A phenylalanine in a loop, just past a helix rich in charged side chains, marks this site on acylphosphatase from Acidiferrobacter. The binder is an antibody Fv, numbered sequentially along each chain. All structures and outcomes here are computed, so every verdict on binding is a prediction from a modeled interface, not a measurement.

Target sequence: MGLREEAMGCVRLTVTGTVQGVGFRAYVRDEARRLFITGWVRNRANGSVEVLACGPETALEALTERIAKGPAGAQVMGLEREMADEGRVPESFLVRYDEI

Starting antibody: VH: DVQLQESGPSLVKPSQTLSLTCSVTGDSIGNDQWSWIRKFPGNRLEYMGFVASDGSTDYNPSLKSRISITRDTSKNQYYLDLNSVTTEDTATYYCANGNLQYWGQGTLVTVSA VL: DIVLTQSPATLSVTPGNSVSLSCRASQSVLKFLHWYQQKSHESPRLLIKYASIRNSGIPSRFSGSGSGTDFTLSINSVETEDFGMYFCQQLYEELITFGGGTKLEIK

Folding the sequences together gives this model.
């Protein structure tokens, strides 16, 4: 019981640089799904990309490294990682759209 | 749920191209990476490569000169072409999604004169 | 390439007994090691992710342990439906590789 509850952690990543309009969200989804990570990715109005990622810490570290590298055409200038407190862990990984 | 099914010939002659189709239902192939894996007689598994959601590919270096993985998003299908086959390419071929959670049923392809 | 060596190649067991299957990596894969079951005439089924995390729907009699180079899949109280092939798979390097498999058969 308690062992199973501590297996899932969540982080929020904020990615800055040339990261919108370059296939970044699809890249993040592909990598997250490959790693059995759930959550979402979205563009922000300020030009950054925001990621919520939930899974084992080993997987989250791997995703962070792949995001720092980015897809061809992107230039990651900054990456901030924060713990996220998600009451309900997402069941899948999705691309979300900002309406702005 | 995601379902995958392989189709194609069960017999291919040496030096020809082995061509297989994977039909995907339950998800768009634009939303994931899609893999080919084969199992040789004797139960050895070999990862062959994948096509990513943006259409880019990554291949096992041992197959790089002979393999092509392509897709058709309008048909929700992706494909394996393996050129210049020999009897050593006889195997059961599987399609699978990127994290290898969902697999097709497998199709035996025999390479024989 | 990371080579995964599974032992024993064949393991004979009477239902109700417990077994352990070994997977050794040629270099550290940290916890990037998954376990699959493949029964006769079926496709592989994902059992364990990241060395120790059971996939959804997998019975609790299956468990995994290890990190680095040495990994173990344990099956407590083997049931008749558990006979078949077991493969480990690494996801540490870009090229996915599989172990040679362990055949679990009835004694």
């Amino acid at each position: 019981m308690g062992l199973r509850e501590e297996a899932m952690g969540c982080v929020r990543l904020t990615v800055t640089g040339t990261v919108q309009g370059v296939g970044f969200r699809a890249y993040v989804r592909d990598e997250a799904r490959r790693l059995f990570i759930t959550g979402w990715v979205r563009n922000r109005a300020n030009g950054s990309v925001e990621v919520l990622a939930c899974g084992p810490e080993t997987a989250l570290e791997a995703l962070t490294e792949r995001i720092a590298k980015g897809p061809a055409g992107a230039q990651v200038m900054g990456l901030e990682r924060e713990m996220a407190d998600e009451g309900r862990v997402p069941e899948s990984f999705l691309v979300r759209y900002d309406e702005i | 749920d995601v379902q995958l099914q392989e189709s194609g010939p069960s017999l291919v002659k040496p030096s020809q191209t082995l061509s297989l189709t994977c039909s995907v239902t339950g998800d768009s192939i634009g939303n994931d990476q899609w893999s080919w894996i084969r199992k040789f007689p004797g139960n050895r598994l070999e990862y062959m490569g994948f096509v990513a959601s943006d259409g880019s590919t990554d291949y096992n270096p041992s197959l790089k000169s002979r393999i092509s993985i392509t897709r058709d998003t309008s048909k929700n299908q992706y494909y394996l072409d393996l050129n210049s086959v020999t009897t050593e390419d006889t195997a059961t071929y599987y399609c699978a999604n990127g994290n290898l959670q969902y697999w097709g049923q497998g199709t035996l392809v025999t390479v024989s004169a | 390439d990371i080579v995964l060596t599974q032992s024993p190649a064949t393991l004979s067991v009477t239902p109700g007994n417990s077994v352990s299957l070994s997977c050794r990596a040629s270099q550290s894969v940290l916890k990037f090691l998954h376990w699959y079951q493949q029964k006769s005439h079926e496709s592989p089924r994902l059992l364990i992710k990241y060395a120790s995390i059971r996939n959804s729907g997998i019975p609790s009699r299956f468990s995994g342990s290890g990190s680095g180079t040495d990994f173990t899949l344990s099956i407590n109280s083997v049931e008749t439906e558990d006979f078949g092939m077991y493969f480990c798979q690494q996801l540490y390097e870009e090229l996915i590789t599989f172990g040679g498999g362990t055949k679990l058969e009835i004694k």

That phenylalanine, target F36, lies against heavy-chain N99 and Q101 and light-chain H34, L46, K49 and Y50. Heavy-chain CDR-H1 and CDR-H2 meet the helix at target R29, D30, R33 and R34. Each candidate is built from and compared with the template, the best design so far. Antibody residues carry chain labels in the replacements, and their contact partners belong to the target.

What does heavy-chain N99S, in CDR-H3, do to the starting design?

Result: Predicted affinity holds steady, and the template stays. The shorter serine gives up asparagine's hydrogen bond to the target R33 backbone but still rests against R34 and F36, suggesting that this bond is dispensable.

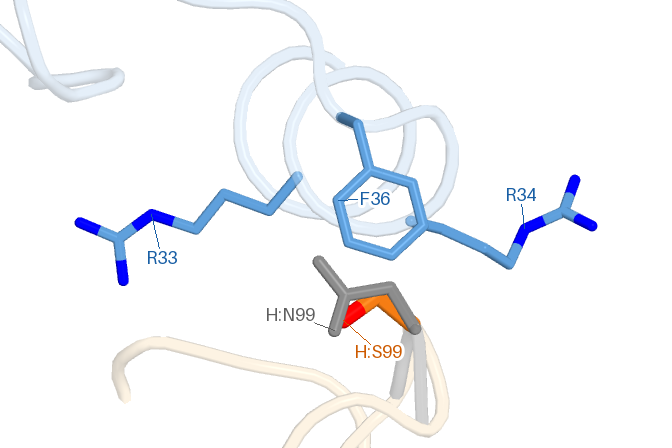
Heavy-chain N99S near target R33, R34 and F36, with the old side chain gray, the new one orange and target residues blue. These views use one predicted model apiece and draw its polar contacts as dashes; a bond that most other predictions lack is treated as absent in the text.

How does heavy-chain N99D fare with light-chain F32L (CDR-L1) and R54V (CDR-L2)?

Result: Predicted affinity falls sharply, and no reliable binding arrangement emerges. Aspartate puts a charge beside target F36 and cannot donate asparagine's hydrogen bond. Leucine shrinks the side chain that covered target T58 and A62, while light-chain R54 had no lasting contact. The blame cannot be divided.

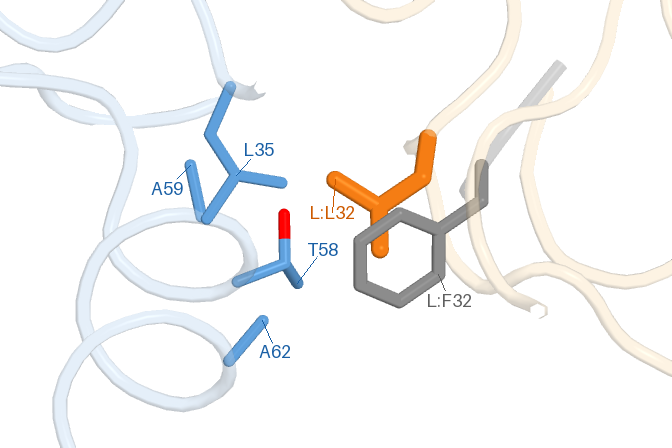
Light-chain F32L with target L35, T58, A59 and A62.

What happens with heavy-chain Q33Y, in CDR-H1?

Result: It is predicted to be tolerated, without displacing the template. Glutamine lay against target D30 and hydrogen-bonded to R34. The antibody now docks differently, with tyrosine touching R33, F36, I37 and T38 and bonding to the backbones of I37 and F93. This says little about tyrosine in the original orientation.

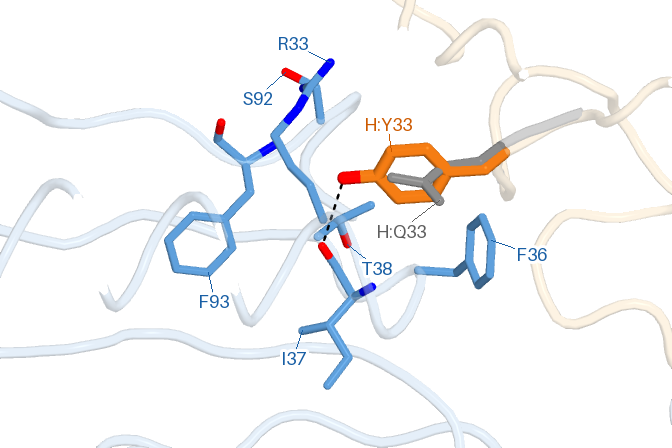
Heavy-chain Q33Y with target R33, F36, I37, T38, S92 and F93, the old binder overlaid on the new pose.

What about heavy-chain D27N/F50W, in CDR-H1 and CDR-H2, with light-chain F32W?

Result: The set is predicted to be severely damaging, leaving the docking uncertain. Asparagine removes the charge that paired with target R33. The tryptophans enlarge heavy-chain F50, which only grazed target R34, and light-chain F32, which sat on T58 and A62. Crowding, lost charge or both could be responsible.

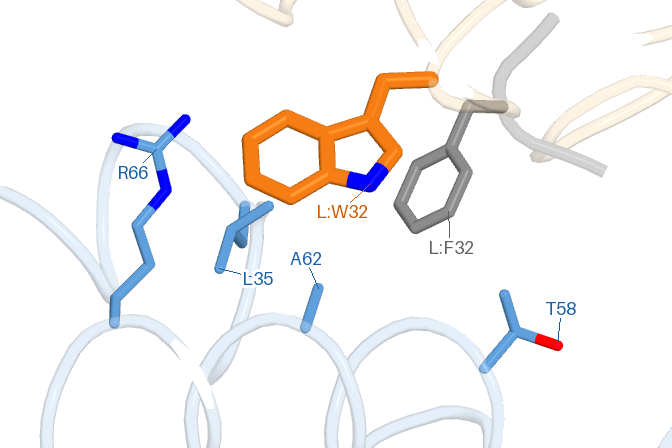
Light-chain F32W with target L35, T58, A62 and R66.

How does the antibody respond to heavy-chain S53N (CDR-H2) with light-chain F32H/I53Y (CDR-L1 and CDR-L2)?

Result: A large drop in affinity is predicted, with no dependable pose. Serine hydrogen-bonded to target R29 and D30, and the longer asparagine may not fit there. Histidine brings polarity to the T58 and A62 patch, and tyrosine adds bulk where isoleucine met P56. None is tested alone.

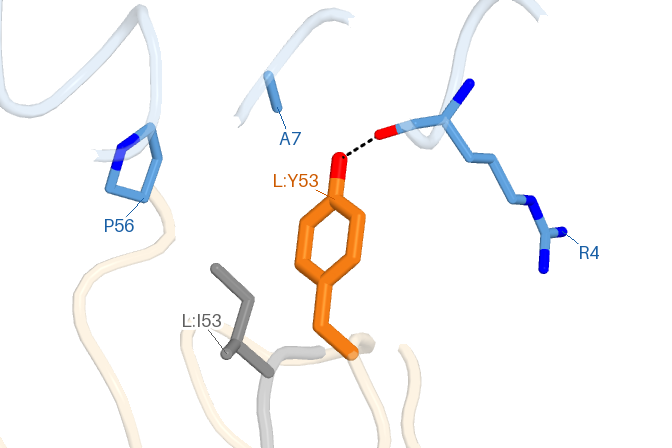
Light-chain I53Y with target R4, A7 and P56.

What comes of heavy-chain I29V/Q33Y with light-chain L30K, in CDR-H1 and CDR-L1?

Result: Predicted affinity rises, and this candidate becomes the template. Tyrosine now lies along target D30, E31 and R34, trading glutamine's hydrogen bond to R34 for one to E31. A ring tipped with a hydroxyl suits such a surface, covering side-chain carbons while bonding to a carboxylate. Neither the valine nor the lysine makes steady target contact, yet Q33Y alone brought no gain, so the credit belongs to the combination.

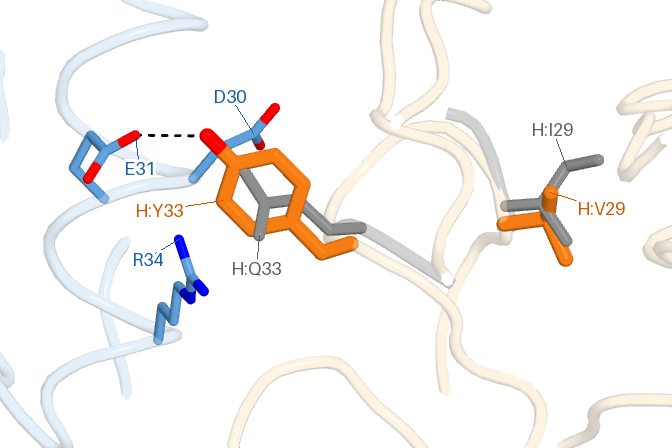
Heavy-chain Q33Y and I29V with target D30, E31 and R34.

Where does heavy-chain N31D (CDR-H1) lead when joined by light-chain K49W (framework) and I53K?

Result: The trio is expected to reduce affinity greatly. Aspartate turns a hydrogen bond to target R29 into a salt bridge. Tryptophan keeps lysine's contact with F36 and adds P56, while the new lysine leaves E6 and P56 for M8. Light-chain Y50 gains a bond to target E6 but loses F36 and its bond to the L35 backbone, and heavy-chain D32 leaves R33. Those losses may outweigh the new contacts.

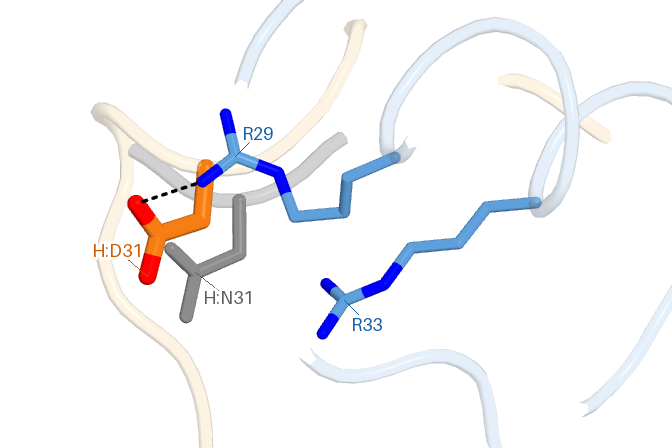
Heavy-chain N31D with target R29 and R33.

And heavy-chain N31D by itself?

Result: Predicted affinity is essentially unchanged, so the template stands. The salt bridge to target R29 forms again, and the backbone bonds to R29 and R33 persist. The cost of stripping water from the charges may cancel their attraction. The preceding loss therefore probably stems from the light-chain replacements.

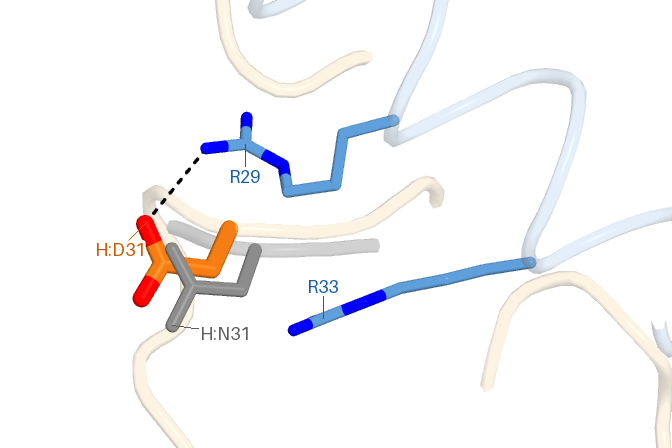
Heavy-chain N31D alone, beside target R29 and R33.

What follows from heavy-chain D27L with light-chain Y50R/E94D, the latter in CDR-L3?

Result: Predicted affinity falls steeply, and the model cannot place the antibody with confidence. Leucine cannot pair with target R33. Arginine replaces a ring that bonded to the L35 backbone and spanned F36, P56, T58 and A59, a largely nonpolar patch ill suited to a charge. Light-chain E94 only brushed target R34, so the other replacements are likelier causes.

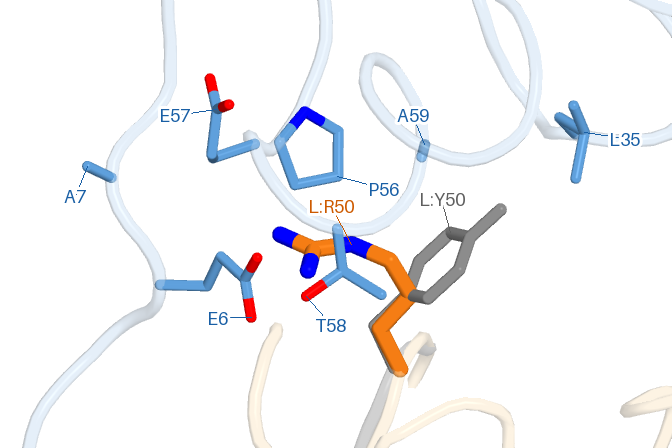
Light-chain Y50R, overlaid on the earlier design's pose, with target E6, A7, L35, P56, E57, T58 and A59.

What is the effect of heavy-chain D27W alone?

Result: This replacement is predicted to be highly damaging. Tryptophan leans on target R33 but cannot reproduce the salt bridge. Heavy-chain N31 also loses its backbone bond to R29, and heavy-chain D32 its contact with R33, suggesting that the large ring disturbs the surrounding loop.

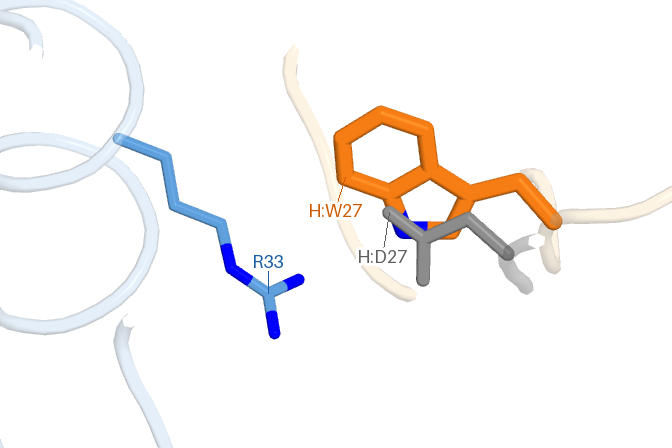
Heavy-chain D27W beside target R33.

How does heavy-chain N99S behave in the current template?

Result: Here it is predicted to be advantageous, and it is carried forward. As before, serine drops the bond to the target R33 backbone and keeps R34 and F36. The contacts do not explain the different outcome, but a replacement's value evidently can depend on the surrounding sequence.

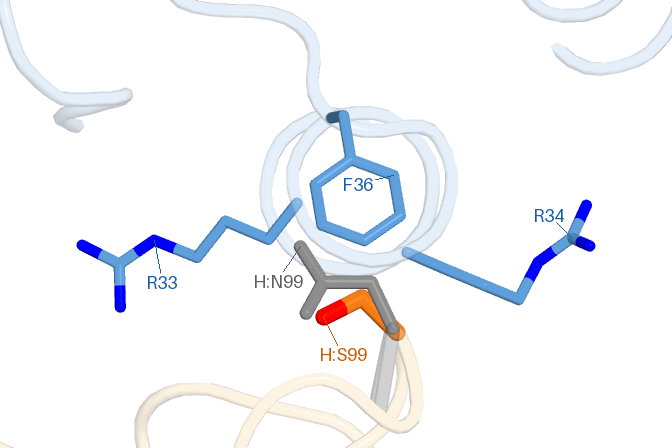
Heavy-chain N99S with target R33, R34 and F36.

What happens when heavy-chain D54S (CDR-H2) accompanies light-chain F32L/I96Y (CDR-L1 and CDR-L3)?

Result: Predicted affinity stays level, and the template is retained. Heavy-chain position 54 remains clear of the target, leucine still covers T58 and A62, and tyrosine newly touches and hydrogen-bonds to R34. Light-chain K30 gains a salt bridge to target E65, and light-chain L91 a backbone bond to R66. However, light-chain Y50 loses F36 and light-chain E94 approaches the like-charged E31, so gains and losses may balance.

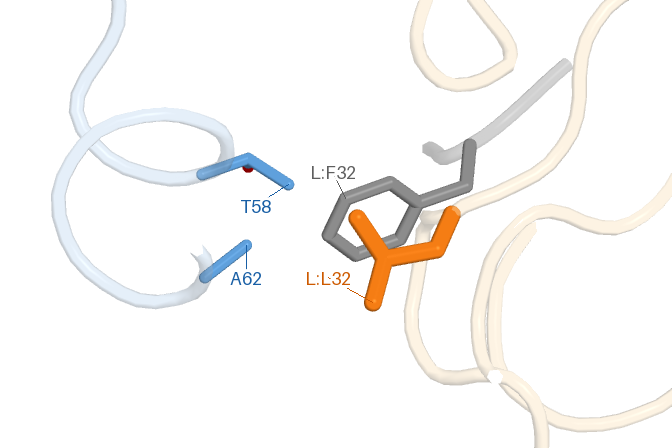
Light-chain F32L with target T58 and A62.

How do heavy-chain Y33L/S53Y and light-chain K49D fare together?

Result: They are expected to reduce affinity drastically, and no convincing pose remains. Leucine cannot make tyrosine's bond to target E31, a bulky ring replaces the serine at R29 and D30, and short, charged aspartate replaces the long lysine chain against F36. Any of these could contribute.

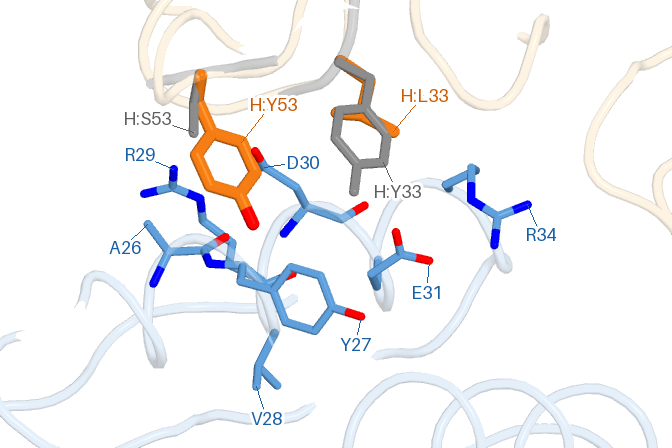
Heavy-chain S53Y and Y33L, overlaid on the earlier design's pose, with target A26, Y27, V28, R29, D30, E31 and R34.

What about heavy-chain D27L/S99R with light-chain L91P, in CDR-L3?

Result: Predicted affinity plunges, with the binding mode unresolved. The salt bridge to target R33 is removed, and a long, positive arginine replaces serine beside the positive R34. Proline constrains the backbone where leucine lightly touched R34 and L35. Their separate effects are unknown.

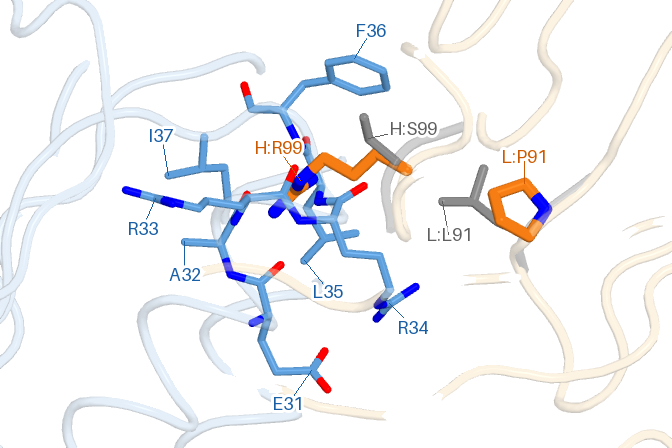
Heavy-chain S99R and light-chain L91P, overlaid on the earlier design's pose, with target E31 through I37.

What does heavy-chain N31L/D32G/G98D, spanning CDR-H1 and CDR-H3, bring?

Result: The combination is predicted to be tolerated, and the template remains. Leucine still touches target R29 but loses asparagine's hydrogen bonds, and heavy-chain G30 and S53 lose backbone bonds to R29 and D30, respectively. Glycine gives up contact with R33 and bonds to D30 through its backbone. The new aspartate, where glycine scarcely reached R34, rests against R33 and R34 and forms a salt bridge with R33, which may compensate.

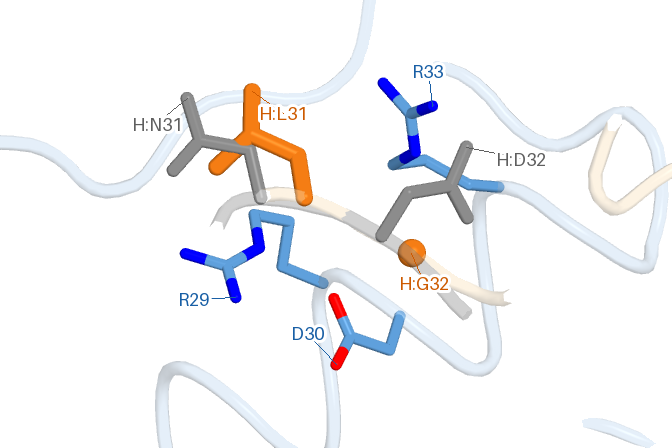
Heavy-chain N31L and D32G with target R29, D30 and R33.

What does heavy-chain S53G do on its own?

Result: Predicted affinity falls heavily. Serine's hydrogen bonds to target R29 and D30 vanish, glycine makes no lasting contact, and the pose shifts. The small hydroxyl side chain appears to help position the heavy chain on the helix, though glycine's flexibility may also matter.

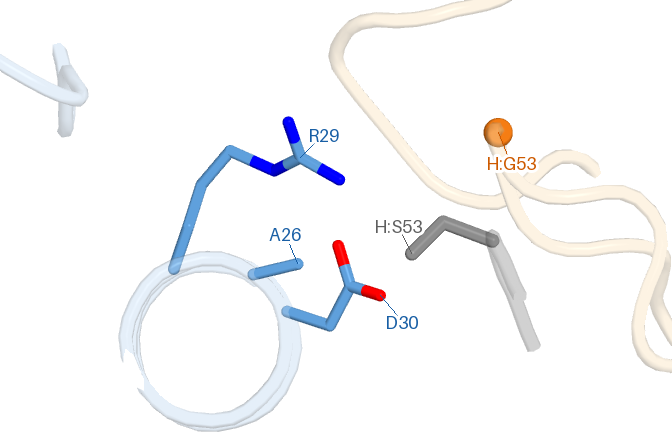
Heavy-chain S53G with target A26, R29 and D30.

How does CDR-H1 respond to heavy-chain D27A/D32S/Y33R?

Result: Little change in affinity is predicted, and the template is kept. Alanine loses target R33, and serine only skims D30 and R33. Arginine keeps tyrosine's contacts with D30 and R34 and forms a salt bridge with E31, though near the positive R34 and R66. Heavy-chain G30 and S53 lose bonds to R29, and light-chain Y50 loses F36. The heavy-chain D27 salt bridge is thus dispensable in this setting, hinting that bulk contributed to the predicted damage from D27W.

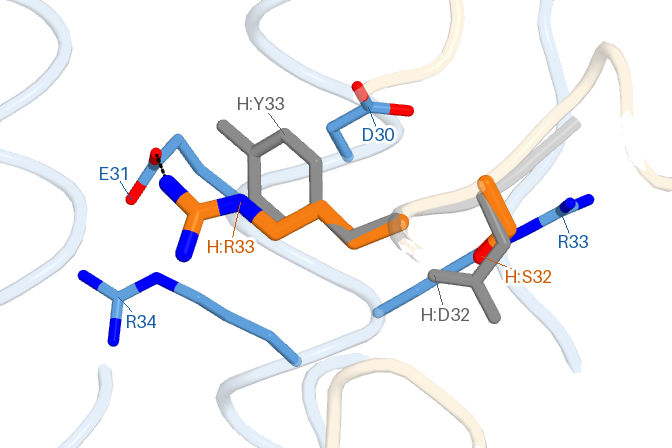
Heavy-chain Y33R and D32S with target D30, E31, R33 and R34.

The best design overall carries heavy-chain I29V/Q33Y/N99S and light-chain L30K. Its interface is modeled with confidence, and its predicted affinity is far above that of the start.

Final antibody: VH: DVQLQESGPSLVKPSQTLSLTCSVTGDSVGNDYWSWIRKFPGNRLEYMGFVASDGSTDYNPSLKSRISITRDTSKNQYYLDLNSVTTEDTATYYCANGSLQYWGQGTLVTVSA VL: DIVLTQSPATLSVTPGNSVSLSCRASQSVKKFLHWYQQKSHESPRLLIKYASIRNSGIPSRFSGSGSGTDFTLSINSVETEDFGMYFCQQLYEELITFGGGTKLEIK

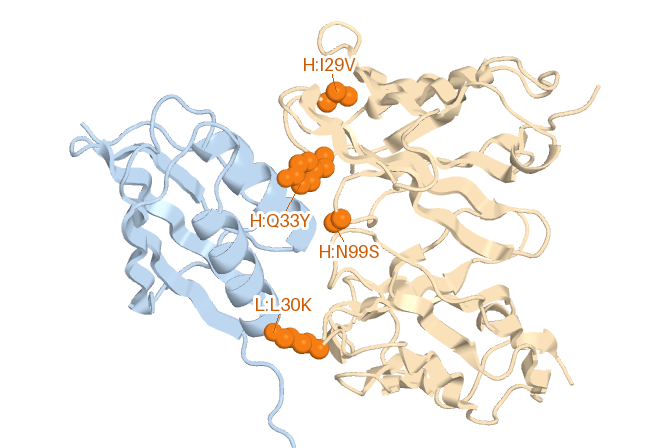
The final complex, target pale blue and binder pale orange, with side chains that differ from the start as orange spheres.

Along the target's charged helix, the predictions favor well-fitted polar partners: serine at heavy-chain 53 for R29 and D30, aspartate at heavy-chain 27 for R33, and asparagine or aspartate at heavy-chain 31 for R29. They favor tyrosine at heavy-chain 33 across D30, E31 and R34 when accompanied by heavy-chain V29 and light-chain K30, and in that setting a small serine at heavy-chain 99.

Around target F36, they favor keeping heavy-chain Q101 and light-chain H34, L46, K49 and Y50, with light-chain I53 on P56 and phenylalanine, or possibly leucine, at light-chain 32 over T58 and A62. The clearest replacements to avoid are heavy-chain S53G and D27W, followed by the light-chain K49W/I53K pair. Bulk at heavy-chain 53 and new charges beside target F36 also look risky, though tested only in combinations, and an added salt bridge does not by itself ensure higher predicted affinity.